# Fitting a helical minibinder to a DUF1330 domain

The chemical problem at this site was to cover an uneven, largely nonpolar surface with scattered charges, formed by helix, strand and loop. Burying such a surface can favor association, but any polar group buried with it gives up its water. The target was a bacterial DUF1330 domain-containing protein, and the binder was a 94-residue, three-helix minibinder. All structures and binding effects described here were model predictions, not experimental findings.

Target sequence: MNTYMIFSFDVADAEQFAPYGKAVMPVILKHHAEVLVADFGGKNLEGESRGTYAILKFRSEEEAMAFYNDPEYAPLKKLRMETTVNSTITLTKEFVRPA

Starting binder: HIEDPEERRRAIRELMGIIDMFIYMFFVSVINADEEEVEERIEEFNDEINDLIDERLSDYDDDLIRELKRRFRERFAEAREDFEEIVEEYREES

A model of the two together, with the target as the first chain:
Amino acid sequence: MNTYMIFSFDVADAEQFAPYGKAVMPVILKHHAEVLVADFGGKNLEGESRGTYAILKFRSEEEAMAFYNDPEYAPLKKLRMETTVNSTITLTKEFVRPA
Amino acid sequence: HIEDPEERRRAIRELMGIIDMFIYMFFVSVINADEEEVEERIEEFNDEINDLIDERLSDYDDDLIRELKRRFRERFAEAREDFEEIVEEYREES
């Protein structure tokens, strides 16, 4: 079942954050993730906004967790956590409609 | 216009630090597109980033705006080379 990893965060130290994108690209590809959204804050309609939103699509929850727990991702996870604030990352599942 | 040298340097560092991530996420998003689609999406992405730079630096002078656009073009070209190497590995393994 398709699984979506939804990121929202504010980049607090952009200079230290800068190498994240290059380094995470091969790990994203290794786990067959599709980038559906990568956006500078979007258009905020209600509540507190964040400076960055992203959505990765995985073929399964197992594959999404394999990405998140990949040793190659671990230092990048730490870098992201140290250079961002107000961060949430949530796994959600594809909505299954009745036939 | 904002002319304080430290504010100008900070604006470049902050915006480029974030733009880098979007460049690489763009290339991930086109991993399965053919050459014609990739070129079309590159034009669209570049226009979007140039518009973002104009918007975010609207209080700064034109020289700073041009400098950041130049840096974006350089980083985009570097990322494209990185991506082309990875595409070969990705397609052989998938």

The binder's first helix lay along the target's helical stretch from Ala14 to Leu29 and reached Val35, Ala38 and Phe40. Its second helix met target Phe40, and its third met target Lys22, Met25 and Leu29. Each trial mutated the parent sequence, meaning the best design up to that point. All mutations were in the binder.

## Trial 1: Tyr24Trp

Binder Tyr24, in the first helix, rested against target Gly21, Lys22 and Met25. Tyr24Trp was modeled, and it appeared to impair binding, so it was dropped. Tryptophan touched the same residues, and binder Phe83 gained contact with target Met25. The larger ring found no new partner, but the contacts did not explain the decline.

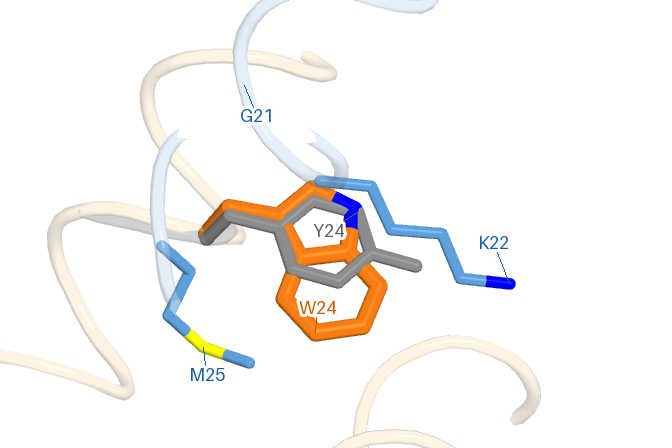
Tyr24Trp beside target Gly21, Lys22 and Met25, with the old side chain gray, the new one orange and target residues blue. Throughout, dashed lines are the polar contacts of just the one model drawn; the text follows the consensus of the predictions, so the two can differ.

## Trial 2: Leu52Tyr

Binder Leu52, in the second helix, touched target Phe40. The binder bearing Leu52Tyr was predicted to engage the target more tightly and became the parent sequence. Tyr52 kept the contact, and binder Ile49 joined it at Phe40 while binder Ile18 withdrew. A broad aromatic face probably covered this loop phenylalanine better than leucine had.

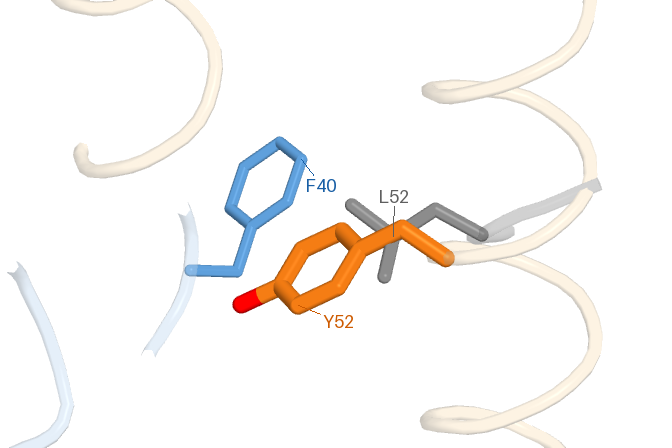
Leu52Tyr beside target Phe40.

## Trial 3: Tyr24Trp alongside Tyr52

In the new parent sequence, binder Tyr24 still lay against target Gly21, Lys22 and Met25. The Tyr24Trp variant engaged the target less strongly in the model and was discarded. Its partners were unchanged, and binder Ile18 returned to target Phe40. Similar results in both backgrounds suggested that tyrosine's size or hydroxyl suited this spot better.

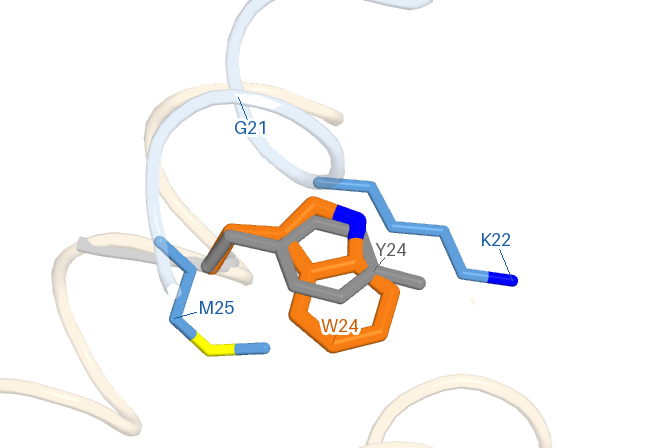
Tyr24Trp with target Gly21, Lys22 and Met25.

## Trial 4: Met25Phe

Binder Met25, in the first helix, reached target Ile28, Val35 and Ala38, a nonpolar patch between helix and strand. Met25Phe was predicted to be detrimental to binding and was not kept. The ring retained those partners and added target Val24, while binder Ile18 regained target Phe40. Broader contact was therefore insufficient; perhaps the rigid ring fitted poorly among its existing binder neighbors.

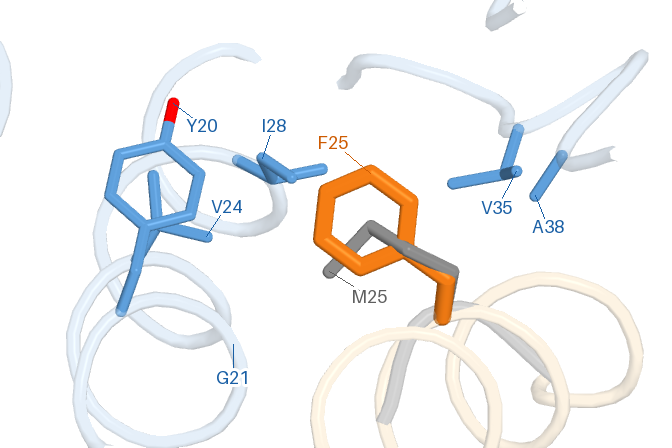
Met25Phe among target Tyr20, Gly21, Val24, Ile28, Val35 and Ala38.

## Trial 5: Met21Asn, Met25Phe and Val28Ala

These positions lined one face of the binder's first helix. Met21 touched target Phe17, Tyr20 and Gly21; Met25 touched target Ile28, Val35 and Ala38; and Val28 touched target Met25 and Val35. Given Met21Asn, Met25Phe and Val28Ala together, the binder was expected to bind better, and this became the parent sequence.

Asn21 hydrogen-bonded to the target backbone at Phe17, Ala18 and Gly21. Phe25 spread across target Tyr20, Gly21, Val24, Met25, Ile28, Val35 and Ala38, and Ala28 kept valine's partners. Binder Ser29 gained target Val35, while binder Ile31 loosened from target Leu29. Since Met25Phe alone had fared worse, smaller neighbors may have let the ring settle, although no single mutation could be credited.

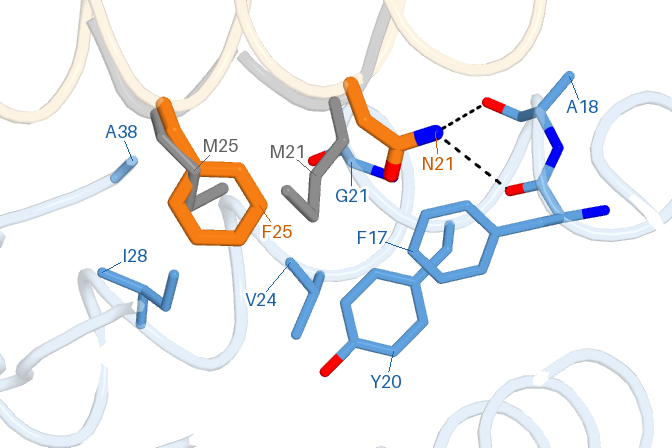
Met25Phe and Met21Asn with target Phe17, Ala18, Tyr20, Gly21, Val24, Ile28 and Ala38.

## Trial 6: Asn21Asp

Binder Asn21 hydrogen-bonded to the backbone of target Phe17, Ala18 and Gly21. Predicted binding after Asn21Asp was far weaker, and the parent sequence stood. Aspartate bonded instead to the backbone of target Tyr20 and Gly21, and binder Phe25 lost target Val24, Met25 and Ile28. A carboxylate cannot donate hydrogen bonds as an amide can, and burying its charge was probably costly.

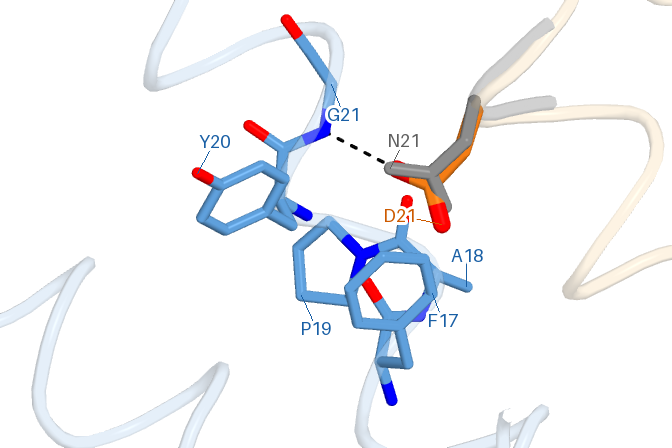
Asn21Asp beside target Phe17, Ala18, Pro19, Tyr20 and Gly21.

## Trial 7: Asp82Glu

Binder Asp82, in the third helix, lay against target Lys22 and formed a salt bridge with it. When Asp82Glu was modeled, it appeared to impair binding and was set aside. The salt bridge survived without the close packing, and binder Phe25 again lost target Val24, Met25 and Ile28. The longer side chain may have made the same ion pair at a greater cost in flexibility.

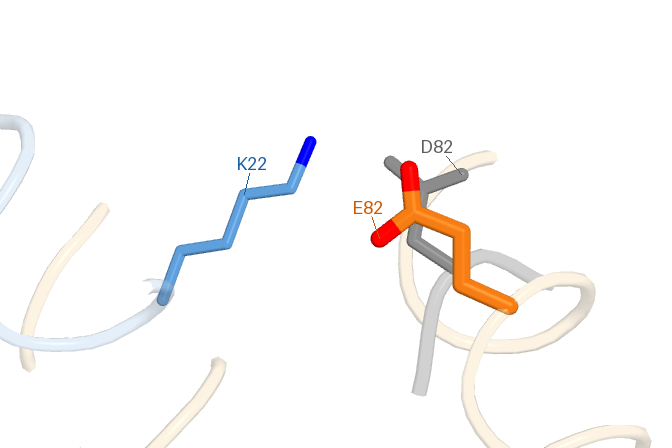
Asp82Glu beside target Lys22.

## Trial 8: Tyr90Leu

Binder Tyr90, late in the third helix, touched target Leu29 and hydrogen-bonded to its backbone. The binder bearing Tyr90Leu was predicted to engage the target about as tightly as the parent sequence, which was retained. Leucine kept the nonpolar contact without the hydrogen bond, and binder Ile31 and Phe83 also met Leu29. That bond may have been worth little, or the added packing offset its loss.

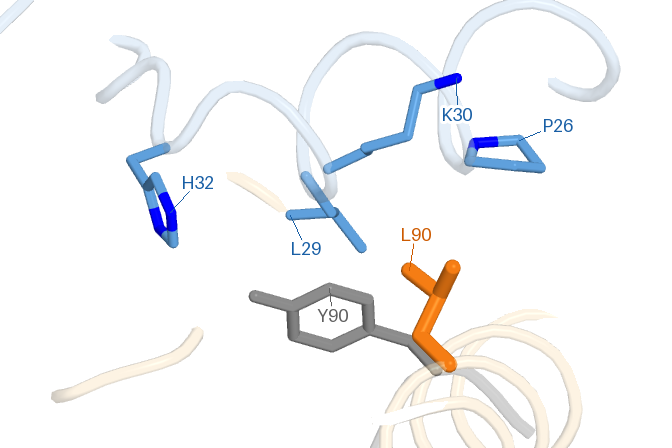
Tyr90Leu near target Pro26, Leu29, Lys30 and His32.

## Trial 9: Glu48Ala, Ile86Asn and Val87Arg

Binder Glu48, in the second helix, grazed target Phe40. In the third helix, Ile86 covered target Met25 and Pro26, and Val87 brushed target Leu29. The variant with Glu48Ala, Ile86Asn and Val87Arg engaged the target less strongly in the model and was dropped. None of the new residues held a lasting contact, although binder Tyr90 gained target Met25 and binder Ser94 made a backbone hydrogen bond to target His32. Losing isoleucine's nonpolar cover was a plausible cause, but was not tested separately.

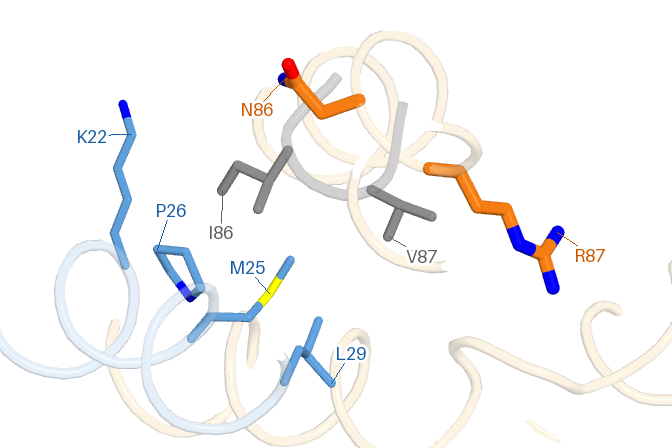
Ile86Asn and Val87Arg near target Lys22, Met25, Pro26 and Leu29.

## Trial 10: Asp20Asn, Phe22Leu and Asp82Leu

In the binder's first helix, Asp20 skimmed target Ala18, and Phe22 lay over target Ala38, Asp39 and Phe40. Binder Asp82 paired with target Lys22. Together, Asp20Asn, Phe22Leu and Asp82Leu were predicted to be detrimental to binding and were not adopted. Asn20 gained a hydrogen bond to the Ala18 backbone, but Leu22 lost Asp39, and Leu82 touched Lys22 without a salt bridge. Either loss might have outweighed the new bond.

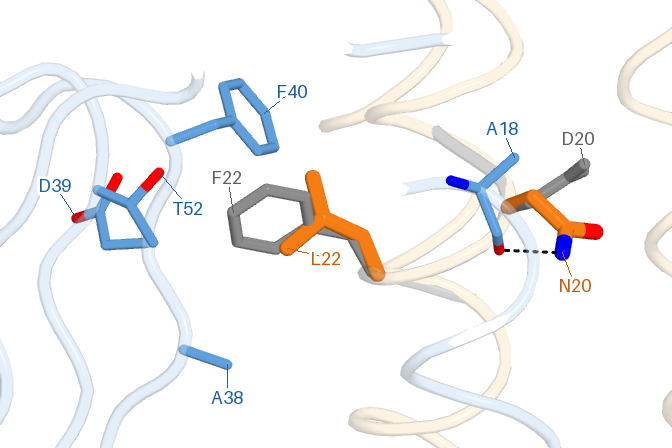
Phe22Leu and Asp20Asn with target Ala18, Ala38, Asp39, Phe40 and Thr52.

## Trial 11: Asp20Phe

Binder Asp20 made only glancing contact with target Ala18. Given Asp20Phe, the binder was expected to bind worse, so aspartate stayed. The ring came no more firmly into contact with Ala18. It probably added exposed hydrophobic surface at the rim while burying little.

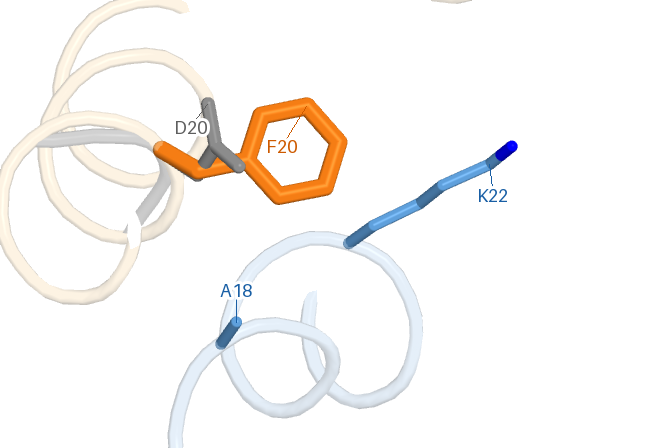
Asp20Phe near target Ala18 and Lys22.

## Trial 12: Arg41Leu

Binder Arg41, in the second helix, had no persistent partner on the target. Computed binding after Arg41Leu was weaker, and the mutation was discarded. Leucine had no partner either, yet binder Phe25 lost target Met25, Ile28 and Val35. Any effect was presumably indirect. Phe25 had also shed contacts in trials 6, 7, 9, 10 and 11, so such losses said little about any particular mutation.

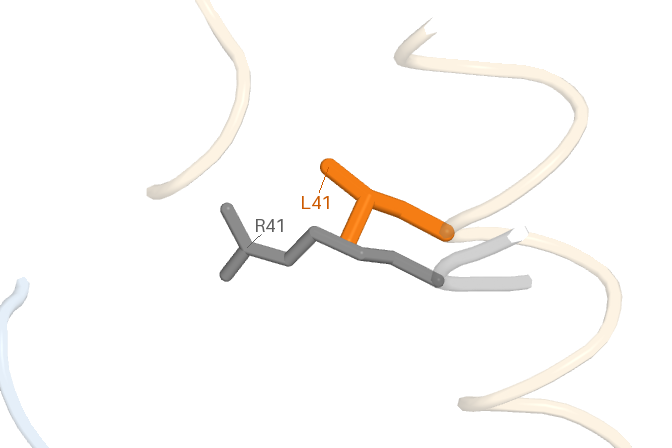
Arg41Leu, with no target residue close enough to be drawn.

## Trial 13: Asp20Ser, Tyr24Arg and Phe25Asn

Binder Asp20 bordered target Ala18, Tyr24 lay against target Gly21, Lys22 and Met25, and Phe25 occupied the central nonpolar patch. Asp20Ser, Tyr24Arg and Phe25Asn were modeled together and appeared to impair binding severely, leaving the parent sequence in place. The variant could not be positioned reliably on the target, so its contacts were unknown. Replacing both rings with polar groups probably stripped the hydrophobic center and put a positive charge near target Lys22, though the contributions could not be separated.

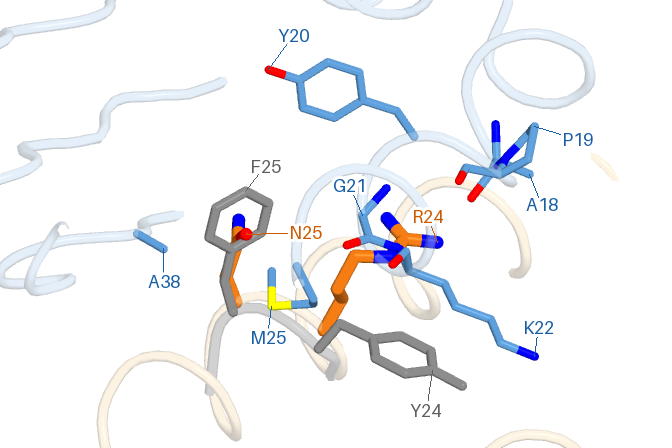
Phe25Asn and Tyr24Arg, laid onto the earlier design's pose, near target Ala18, Pro19, Tyr20, Gly21, Lys22, Met25 and Ala38.

## Trial 14: Ile31Val

Binder Ile31, in the loop after the first helix, lightly brushed target Leu29. The binder bearing Ile31Val was predicted to engage the target less tightly and was set aside. Valine made clearer contact with Leu29, while binder Phe25 showed its recurring loss of target Val24, Met25 and Ile28. The local contact did not account for the result.

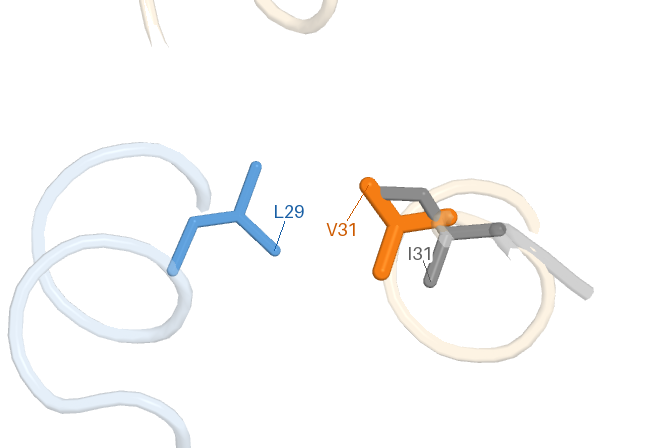
Ile31Val beside target Leu29.

## Trial 15: Asn21Val

The amide of binder Asn21 bonded to the target backbone at Phe17, Ala18 and Gly21. The Asn21Val variant engaged the target far less strongly in the model and was dropped. Valine touched those same residues without hydrogen bonds, and binder Phe25 kept its partners. Together with the aspartate result, this suggested that the position needed a neutral hydrogen-bond donor, which similar bulk could not replace.

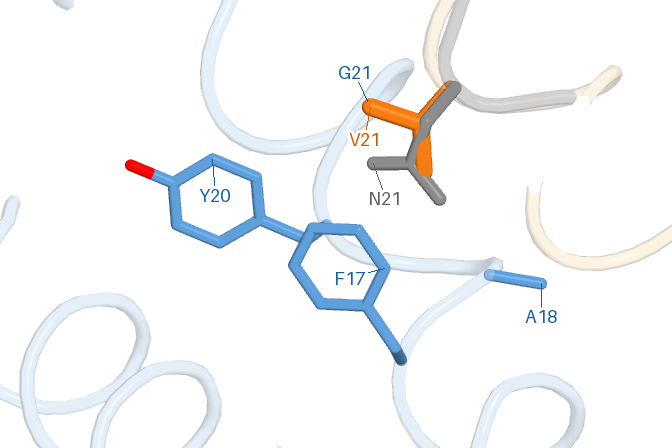
Asn21Val beside target Phe17, Ala18, Tyr20 and Gly21.

## Trial 16: Ser29Met

Binder Ser29, near the end of the first helix, touched Val35 on the target's strand. Ser29Met was predicted to be detrimental to binding and was not kept. Methionine reached only the same residue, and nothing changed elsewhere. Its longer, flexible side chain apparently found no further surface to bury.

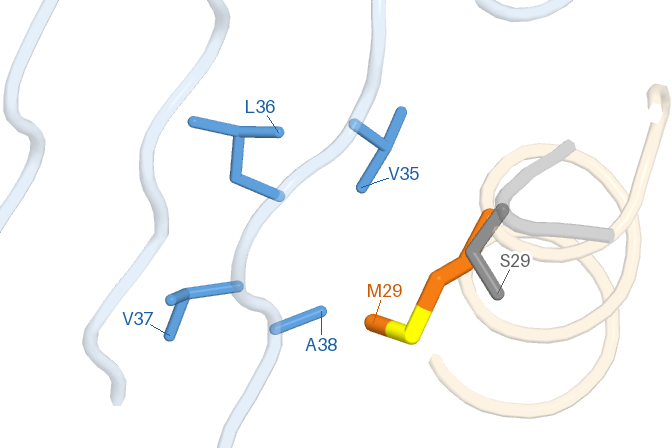
Ser29Met beside target Val35, Leu36, Val37 and Ala38.

## Trial 17: Tyr24Met, Glu48Asp and Phe83Trp

Binder Tyr24 touched target Gly21, Lys22 and Met25, Glu48 grazed target Phe40, and Phe83, in the third helix, met target Met25. Given Tyr24Met, Glu48Asp and Phe83Trp, the binder was expected to bind worse, and the parent sequence stood. Met24 and Trp83 kept their predecessors' partners, Asp48 fell out of contact, and binder Phe25 loosened again. Altered shapes around target Met25 may have mattered, but no one mutation could be blamed.

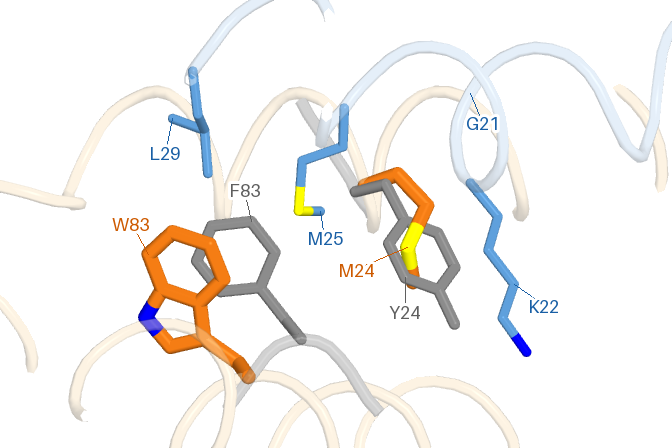
Tyr24Met and Phe83Trp with target Gly21, Lys22, Met25 and Leu29.

## Trial 18: Phe25Tyr

Binder Phe25 spanned target Tyr20, Gly21, Val24, Met25, Ile28, Val35 and Ala38. Predicted binding after Phe25Tyr was weaker, so phenylalanine remained. Tyrosine retained only Tyr20, Gly21 and Ala38, and the binder's third helix lost some packing against target Lys22, Met25 and Pro26. The hydroxyl probably found neither room nor a polar partner in this hydrophobic patch.

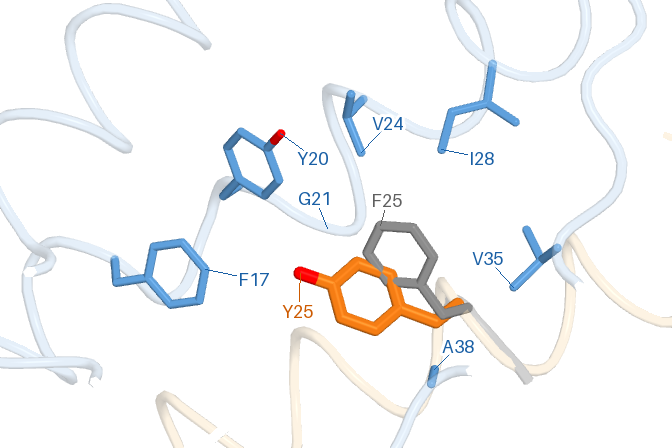
Phe25Tyr among target Phe17, Tyr20, Gly21, Val24, Ile28, Val35 and Ala38.

## Trial 19: Glu14Arg, Asn21Ile and Asp82Glu

Binder Glu14, in the first helix, skimmed target Ala14, Asn21 bonded to the target backbone, and Asp82 paired with target Lys22. Glu14Arg, Asn21Ile and Asp82Glu were modeled together, appeared to impair binding greatly, and were discarded. Arg14 made no lasting contact, Glu82 kept both packing and salt bridge, and Ile21 touched target Phe17 and Ala18 without hydrogen bonds. Losing the amide was the likeliest main cause, given the Asn21Val result, though Asp82Glu alone had also been unfavorable.

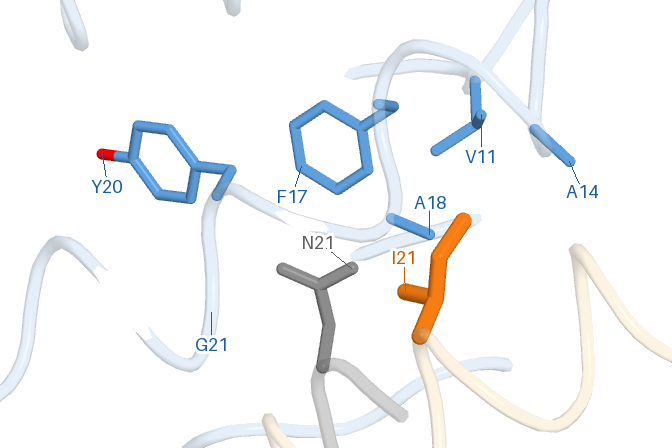
Asn21Ile near target Val11, Ala14, Phe17, Ala18, Tyr20 and Gly21.

## What the target wanted from a binder

The best design was that of trial 5, carrying Met21Asn, Met25Phe, Val28Ala and Leu52Tyr. It was predicted to bind far better than the starting binder, with a confidently modeled interface.

Final binder: HIEDPEERRRAIRELMGIIDNFIYFFFASVINADEEEVEERIEEFNDEINDYIDERLSDYDDDLIRELKRRFRERFAEAREDFEEIVEEYREES

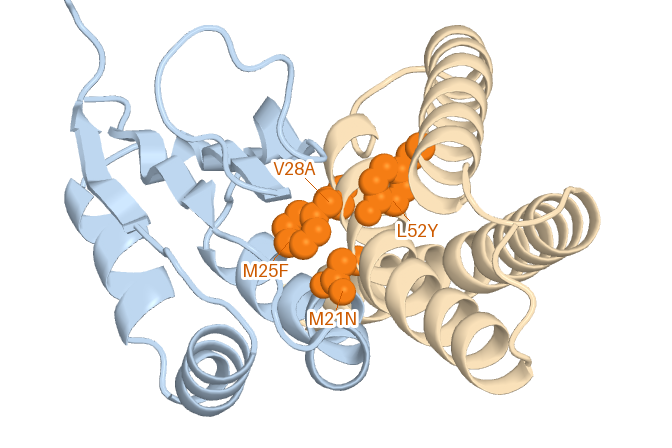
The whole final complex, with the target pale blue, the binder pale orange and the side chains that differ from the start as orange spheres.

The predictions favored a small neutral amide beside a hydrophobic ring at the center. Binder Asn21 bonded to the target backbone around Phe17 to Gly21, while binder Phe25 filled the patch between the target's helix and strand. That ring was favored only in the company of Asn21 and Ala28.

Around this center, the predictions favored tyrosine at binder position 24, against target Gly21, Lys22 and Met25, and at position 52, where it joined binder Ile18, Phe22 and Ile49 around target Phe40. Binder Phe83 and Ile86 supplied nonpolar cover for target Met25, and position 90 accepted tyrosine or leucine against target Leu29. Short side chains were preferred at binder Ser29 and at Asp82, which paired with target Lys22. Binder Arg13 paired with target Glu15 but was never varied.

The predictions most strongly disfavored a charged or purely nonpolar replacement for binder Asn21, and a combination that made positions 24 and 25 polar. They also disfavored a hydroxyl on the ring at 25 and extra hydrophobic bulk that reached no new target surface, as at binder positions 20, 24 and 29.